# Mutating a minibinder against a DUF6883 domain-containing protein from Rubrobacter

## The binding surface and the starting design

The surface covered by the binder, on this DUF6883 domain-containing protein from Rubrobacter, comprised several strands, their connecting loops and a neighbouring helix. It mixed aromatic and aliphatic side chains with charges of both signs.

Target sequence: MGTGEPHPRSLPNYEAALLPEGKVRYPLRHPTKHHPFATLGFSEERGNWRELRAEIVEALPVHPATFRESTEWGRVYYVDIVIDGPAGKAAPARTGWIYLYGEDFRRLTTLYVKTTQWRRWEREGRI

Starting binder, 85 residues: NLTASEKFRQFMDEAVEAYTKAKNSGSQADKDKLRKLFEKFEASPEGKQVLKSISKKQLRWFFLMKNMYLELMGEPVEDELDALQ

The predicted pose of the binder on its target:
Amino acid sequence: MGTGEPHPRSLPNYEAALLPEGKVRYPLRHPTKHHPFATLGFSEERGNWRELRAEIVEALPVHPATFRESTEWGRVYYVDIVIDGPAGKAAPARTGWIYLYGEDFRRLTTLYVKTTQWRRWEREGRI
Amino acid sequence: NLTASEKFRQFMDEAVEAYTKAKNSGSQADKDKLRKLFEKFEASPEGKQVLKSISKKQLRWFFLMKNMYLELMGEPVEDELDALQ
């Protein structure tokens, strides 16, 4: 949690967000998506998916959520965050969230590093 | 006769209901019903045709629900965007 008020458009009910182990570990096991996480210092070999989960949880109140869509079954949001890794580097990442009507929490659905944006930010000296 | 989209919505309504029941009860019987619902749909020629015919948005929601069901069963999940490939 940050030191002040959450972003006014942060993910609704982010305090009850659910991040299943399988969802957090999925990109770390992925044959190509794992590379940028490894560069940040998160990998299956290090076994540090819980630290990655903590980075995501701590980022939720800091960044705005973008409403993506709704259906008769629920809503989808994205929260683009910055992940600080144990290797001393930081990267932009997209997190995806679903709200199933009838549930009072948001569930992680997707997680990946925004590699095109990361390369651009590095070239521009912004990260 | 129902369109593919209408058949999909019927399946999704059943899937959400069965998922919610299984999640809330935690019982193996409810989990088994949920598993059978997905297995029968995906294995049937009708279900396969529905999944080929529906919109990308609807197909995304199919995989979102499938991942929720797999999480509930303790089975490996995947990213729904990858599943759309």

The binder met this surface with helix 1, helix 4 and a C-terminal tail made of a loop and helix 5. Each variant was made from, and compared with, the best design so far, termed the parent. All structures and effects on binding were computed, and none was measured experimentally. Mutations always refer to binder residues.

## M12→I + R60→N + E78→M + D82→Y

Predicted binding after these mutations was far worse than the parent's, and the complex could not be modelled with confidence. In the parent, M12 lay against target W73, R60 paired with target E69, E78 contacted target K23 and Y26, and D82 bonded to target Y26 and K33. Removing the charges at 60 and 82 may have been costly, but no mutation was isolated.

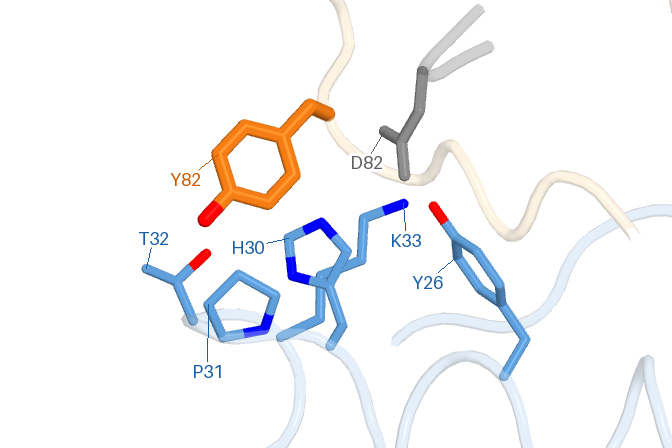
D82→Y, laid onto the parent's pose, near target Y26, H30 and K33, with the old side chain gray, the new one orange and target residues blue. These views use one predicted model apiece and draw its polar contacts as dashes; some don't hold up in repeat predictions, and the text doesn't count them.

## K57→R + W61→E

Much weaker binding was computed for this pair, with no reliable placement on the target. K57 had rested on target E69, while W61 had hydrogen-bonded to E69 and nestled among target T71, W73, G74, R75, V76 and I98. A small, charged glutamate would fill that space poorly, although K57→R may have contributed too.

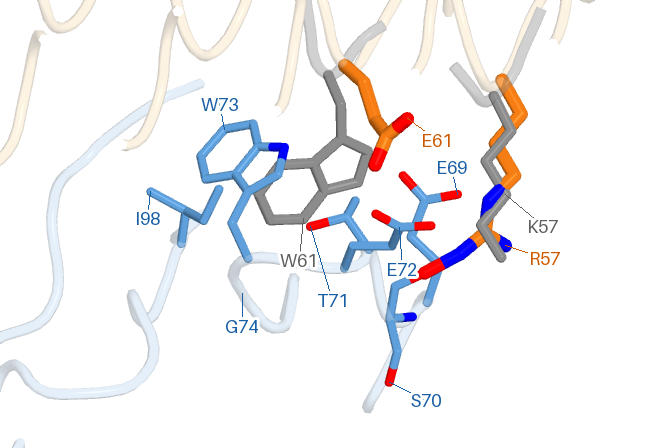
W61→E and K57→R near target E69, T71, W73 and I98.

## V16→L + K23→R + E78→R + D82→P

These mutations sharply reduced predicted binding and left the binder's position uncertain. V16 had touched target W73 and L100, and binder K23 had formed a salt bridge with target E103. In the tail, arginine brought a positive charge toward the target's own K23, and proline removed the acid paired with target K33 while possibly distorting helix 5.

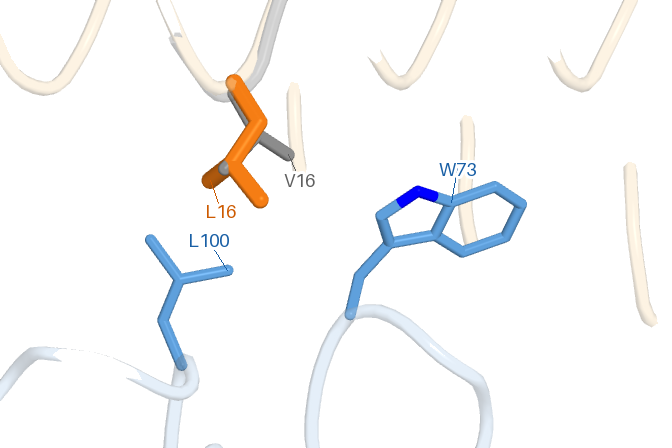
V16→L, laid onto the parent's pose, near target W73 and L100.

## D79→L + E80→D

This variant was predicted to perform worse than the parent. D79 had bonded to target K33 and T110, whereas leucine only grazed target K23 and T109. The shorter D80 paired with target K33, abandoning the bonds of E80 to K23 and T109. The tail thus lost polar links to a lysine-bearing patch, a plausible cause of the decline.

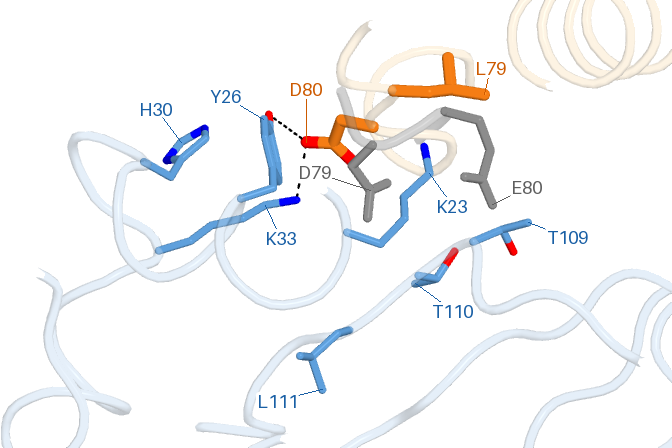
D79→L and E80→D near target K23, Y26, K33, T109 and T110.

## M68→F + E80→L

Relative to the parent, this pair greatly reduced modelled binding, and no dependable complex emerged. The flexible M68 of helix 4 had fitted against target L100 and R107, where a rigid ring might have been too bulky. Leucine at 80 also ruled out the salt bridge to target K23.

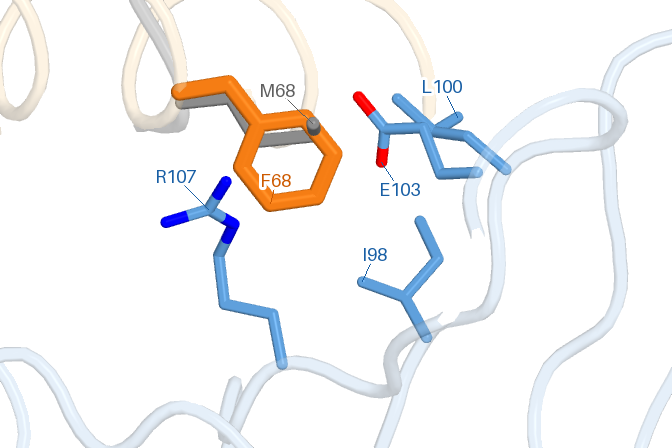
M68→F near target I98, L100 and R107.

## Y19→W + E71→Q

Binding after these mutations was predicted to fall far below the parent's, with no credible binding geometry. Both original residues had engaged target R107, Y19 by a hydrogen bond and E71 by a salt bridge. Glutamine lacked the charge, and tryptophan replaced the hydroxyl-bearing ring with a larger one beside target L100. Their effects could not be separated.

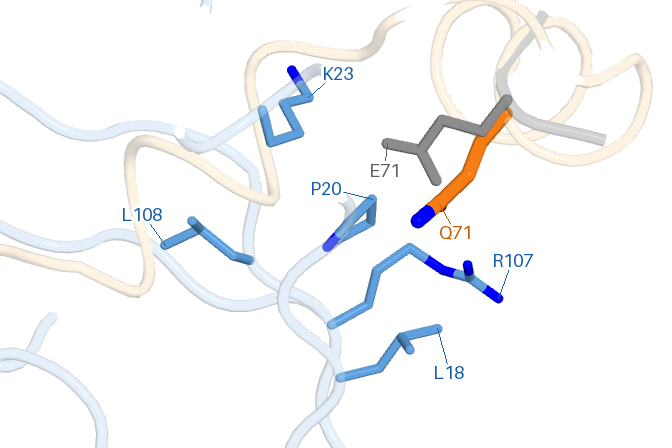
E71→Q, laid onto the parent's pose, near target P20, K23 and R107.

## N67→A + E71→D

Weaker binding was computed for this variant. Alanine gave up the contact of N67 with target K23, and the shorter D71 still touched target P20 but no longer paired with R107. The backbone hydrogen bond from E78 to target K23 also disappeared. A new salt bridge between E78 and target R29 apparently did not compensate.

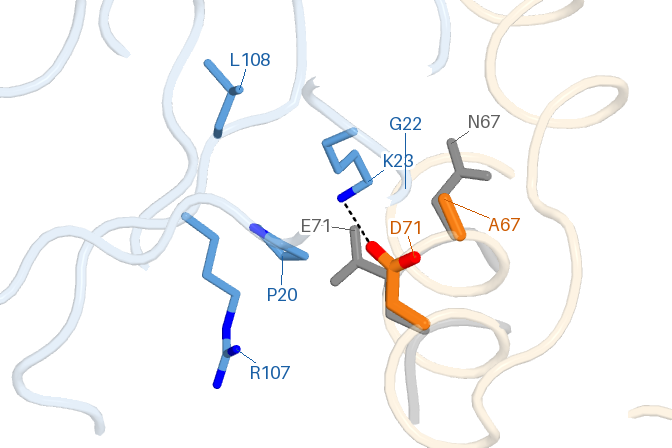
E71→D and N67→A near target P20, K23 and R107.

## K23→Y + E80→L

This combination reduced predicted binding. On helix 1, tyrosine exchanged the salt bridge with target E103 for packing against target F105. L80 made no lasting contact, forfeiting the bonds of E80 to target K23 and T109. Because a complex was still modelled, E80→L alone seemed insufficient to explain the larger decline with M68→F.

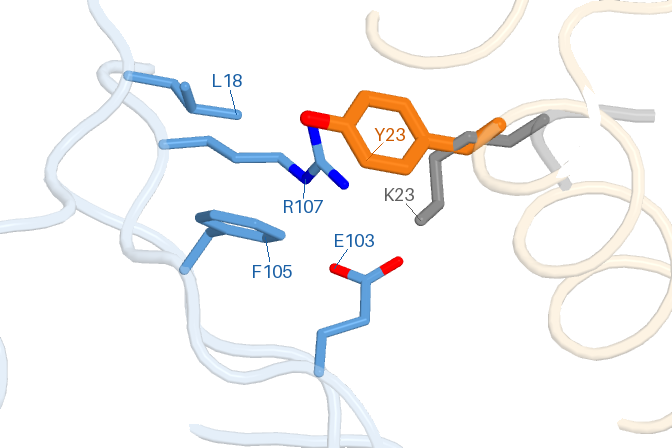
K23→Y near target L18, E103, F105 and R107.

## R9→K + T20→K

This variant was predicted to perform better than the parent, and it became the new parent. K9 leaned on target W73 as arginine had. T20 had made no steady contact, but the longer K20 reached target E103 and hydrogen-bonded to the backbone of target Y101. Binder M65 and M68 also gained contacts with target L100 and I98, respectively, although the E80 hydrogen bond to target T109 was lost. The added reach at 20 was the likelier cause, but was not tested alone.

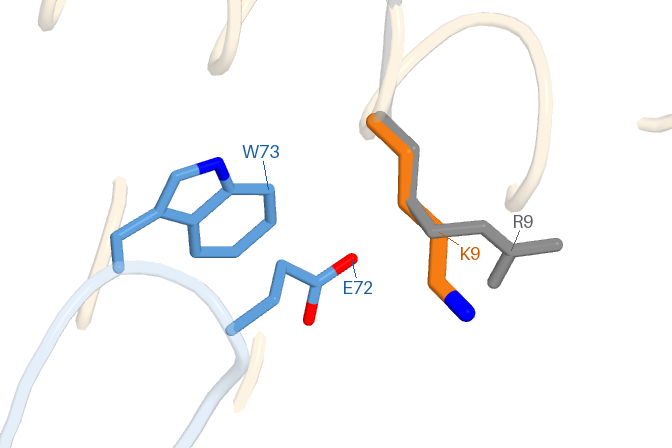
R9→K near target E72 and W73.

## K9→L + M65→R

These mutations cut modelled binding severely, leaving no trustworthy pose. K9 had flanked target W73, and M65 had packed against target L100. Leucine offered less reach than lysine, while arginine put a charge against a hydrophobic side chain, where shedding its water would probably be costly.

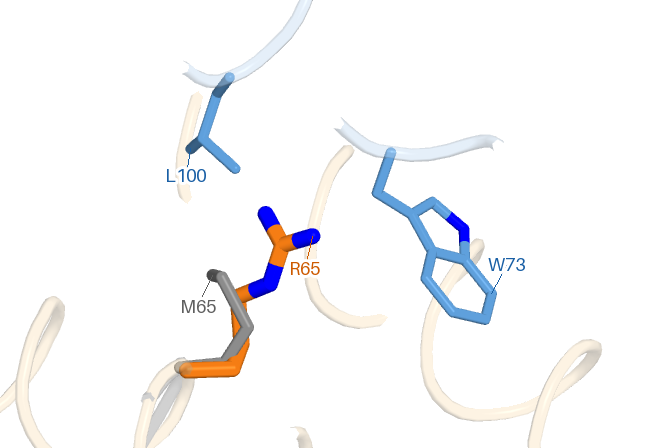
M65→R, laid onto the parent's pose, near target W73 and L100.

## M12→E + K57→R + L64→I + M68→Q

Predicted binding was far poorer than the parent's, and the binder could not be placed reliably. M12 had covered target W73, L64 target I98 and T109, and M68 target I98, L100 and R107. Replacing the methionines with polar residues probably undermined this largely nonpolar packing, though the changes at 64 and at 57, beside target E69, could also have mattered.

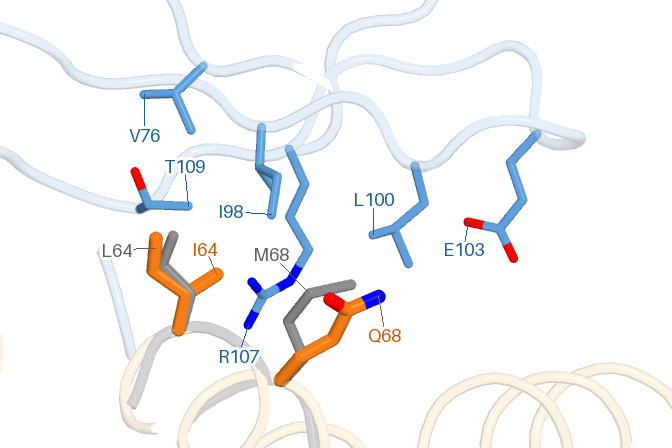
M68→Q and L64→I, laid onto the parent's pose, near target I98, L100, R107 and T109.

## M12→W + K57→T

The computation gave much weaker binding for this pair, without a well-defined complex. Tryptophan at 12 may have crowded target W73. Threonine was probably too short to reproduce the contacts of K57, which lay along target E69 and hydrogen-bonded to the backbone of target S70.

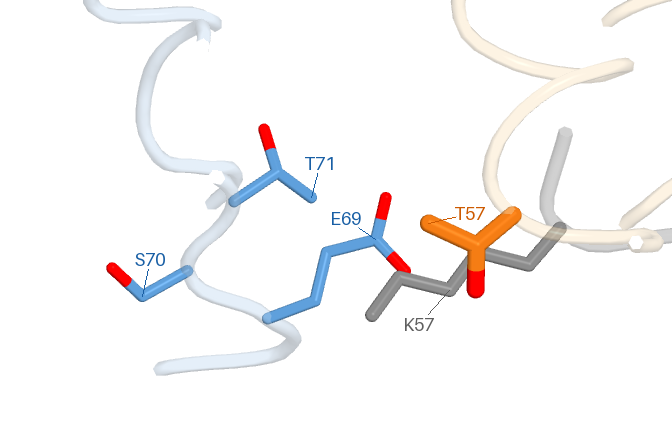
K57→T near target E69, S70 and T71.

## R60→K + E71→L + L81→A + D82→Q

These mutations strongly reduced predicted binding, and the binding mode remained unresolved. Lysine preserved the charge with which R60 met target E69, and L81 had only brushed target T109. The other substitutions removed acids paired with target R107 and K33, making them plausible but unproven contributors.

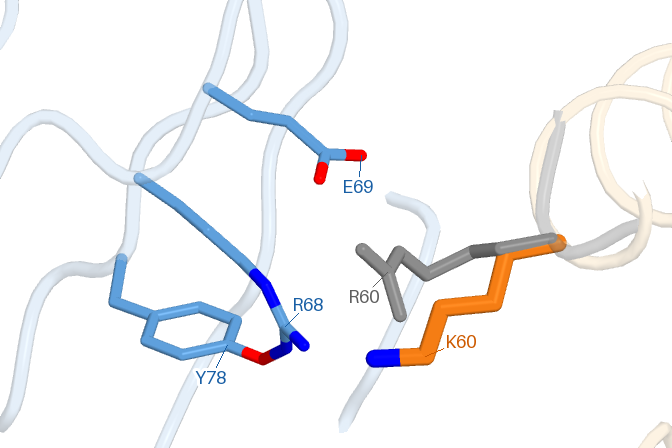
R60→K, laid onto the parent's pose, near target R68, E69 and Y78.

## V77→Y + Q85→E

This variant was predicted to outperform the parent and was carried forward. V77 had touched target Y26, whereas the larger tyrosine spread over target G22, K23 and Y26 and hydrogen-bonded to the K23 backbone. E85 kept the backbone hydrogen bond to target R68, and added a salt bridge to it and a hydrogen bond to target T110. Either mutation could have helped by securing the tail.

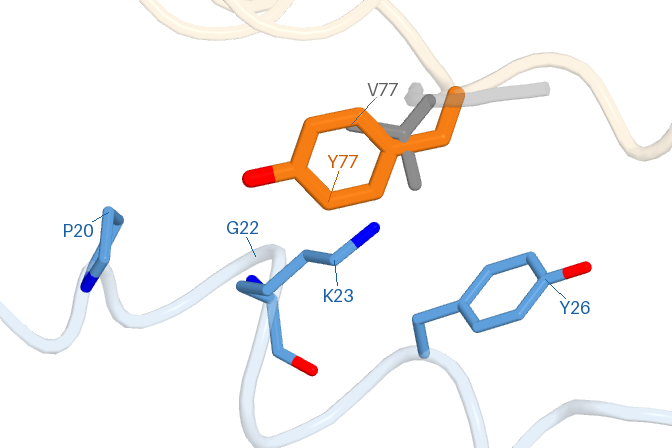
V77→Y near target G22, K23 and Y26.

## K57→R + L64→I

Despite their conservative chemistry, these mutations greatly reduced modelled binding. R57 retained the lysine's contacts and added a salt bridge with target E69. I64 kept target I98 but lost T109, while W61 lost contact with target R75 and M68 with I98. Binder K23 also lost its salt bridge to target E103. The β-branched isoleucine may have unsettled helix 4, but the contacts did not fully explain so large a decline.

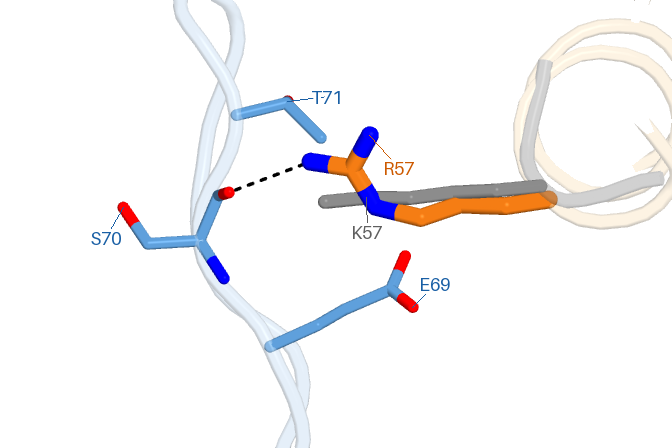
K57→R near target E69, S70 and T71.

## E17→A + K23→Y + K66→L + E71→D

Predicted binding after these mutations was better than the parent's, making this the new parent. Y23 replaced the salt bridge to target E103 with packing on target L18 and F105, while K20 regained contact with E103. D71 touched target P20, as E71 had, and the glutamate's R107 salt bridge was already absent in this parent. Positions 17 and 66 made no steady target contact before or after, though alanine and leucine might have stabilized their helices. Y77 lost some contacts.

K23→Y and E71→D had each appeared in a variant predicted to bind worse, so their effects probably depended on the accompanying residues, or were outweighed by them.

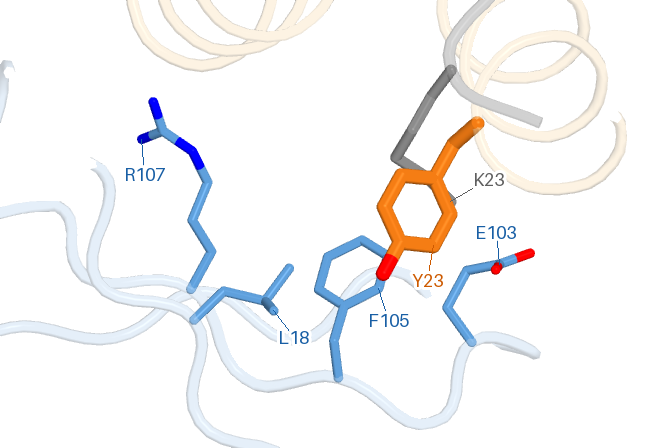
K23→Y near target L18, E103 and F105.

## N1→H + L37→I

Essentially unaltered binding was computed for this pair, and the parent was retained. Neither the N-terminal residue nor position 37 in helix 2 held a contact with the target before or after mutation, consistent with the neutral result.

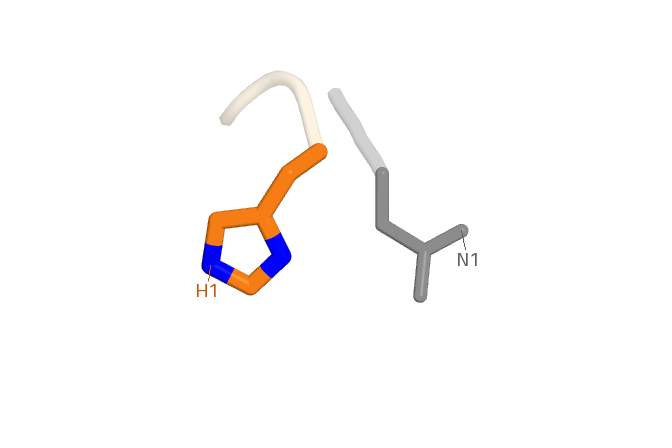
N1→H, with no target residue close enough to be drawn.

## The resulting design

The best design carried R9→K + E17→A + T20→K + K23→Y + K66→L + E71→D + V77→Y + Q85→E. It was predicted to bind far better than the starting design, with a confidently modelled interface.

Final binder: NLTASEKFKQFMDEAVAAYKKAYNSGSQADKDKLRKLFEKFEASPEGKQVLKSISKKQLRWFFLMLNMYLDLMGEPYEDELDALE

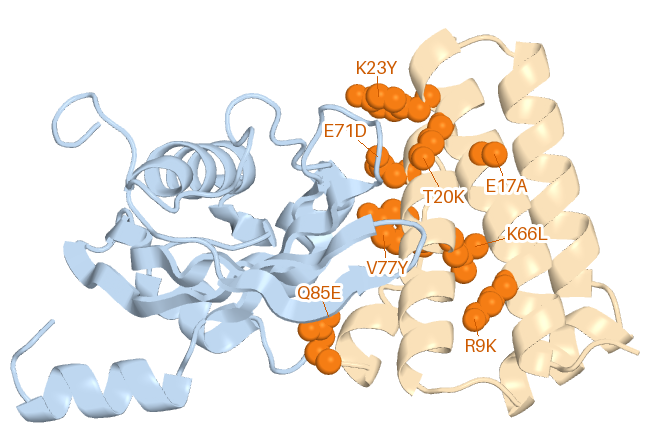
The final complex, with the target pale blue, the binder pale orange and side chains that differ from the start as orange spheres.

## What the predictions favored on this target

The predictions favored a largely nonpolar centre. On binder helix 4, this meant tryptophan at 61 against the target strands, with leucine at 64 and methionines at 65 and 68 covering target I98 and L100. On helix 1, F8, K9, M12 and V16 surrounded target W73, and tyrosines at 19 and 23 met target F105.

Around this centre, the models favored long basic side chains: binder K20 toward target Y101 and E103, and K57 and R60 toward target E69. The tail suited tyrosine at 77 and acids, with D79 and D82 finally pairing with target K23 and K33, and E85 hydrogen-bonding to target Y78.

Because mutations came in groups, these preferences remained inferences. The predictions argued against charged or polar replacements at binder positions 12, 61, 65 and 68, larger rings at 12, 19 and 68, and removing the acids at 79, 80 and 82. They also warned against assuming that conservative exchanges were safe at 57 and 64, where helix 4 met the target.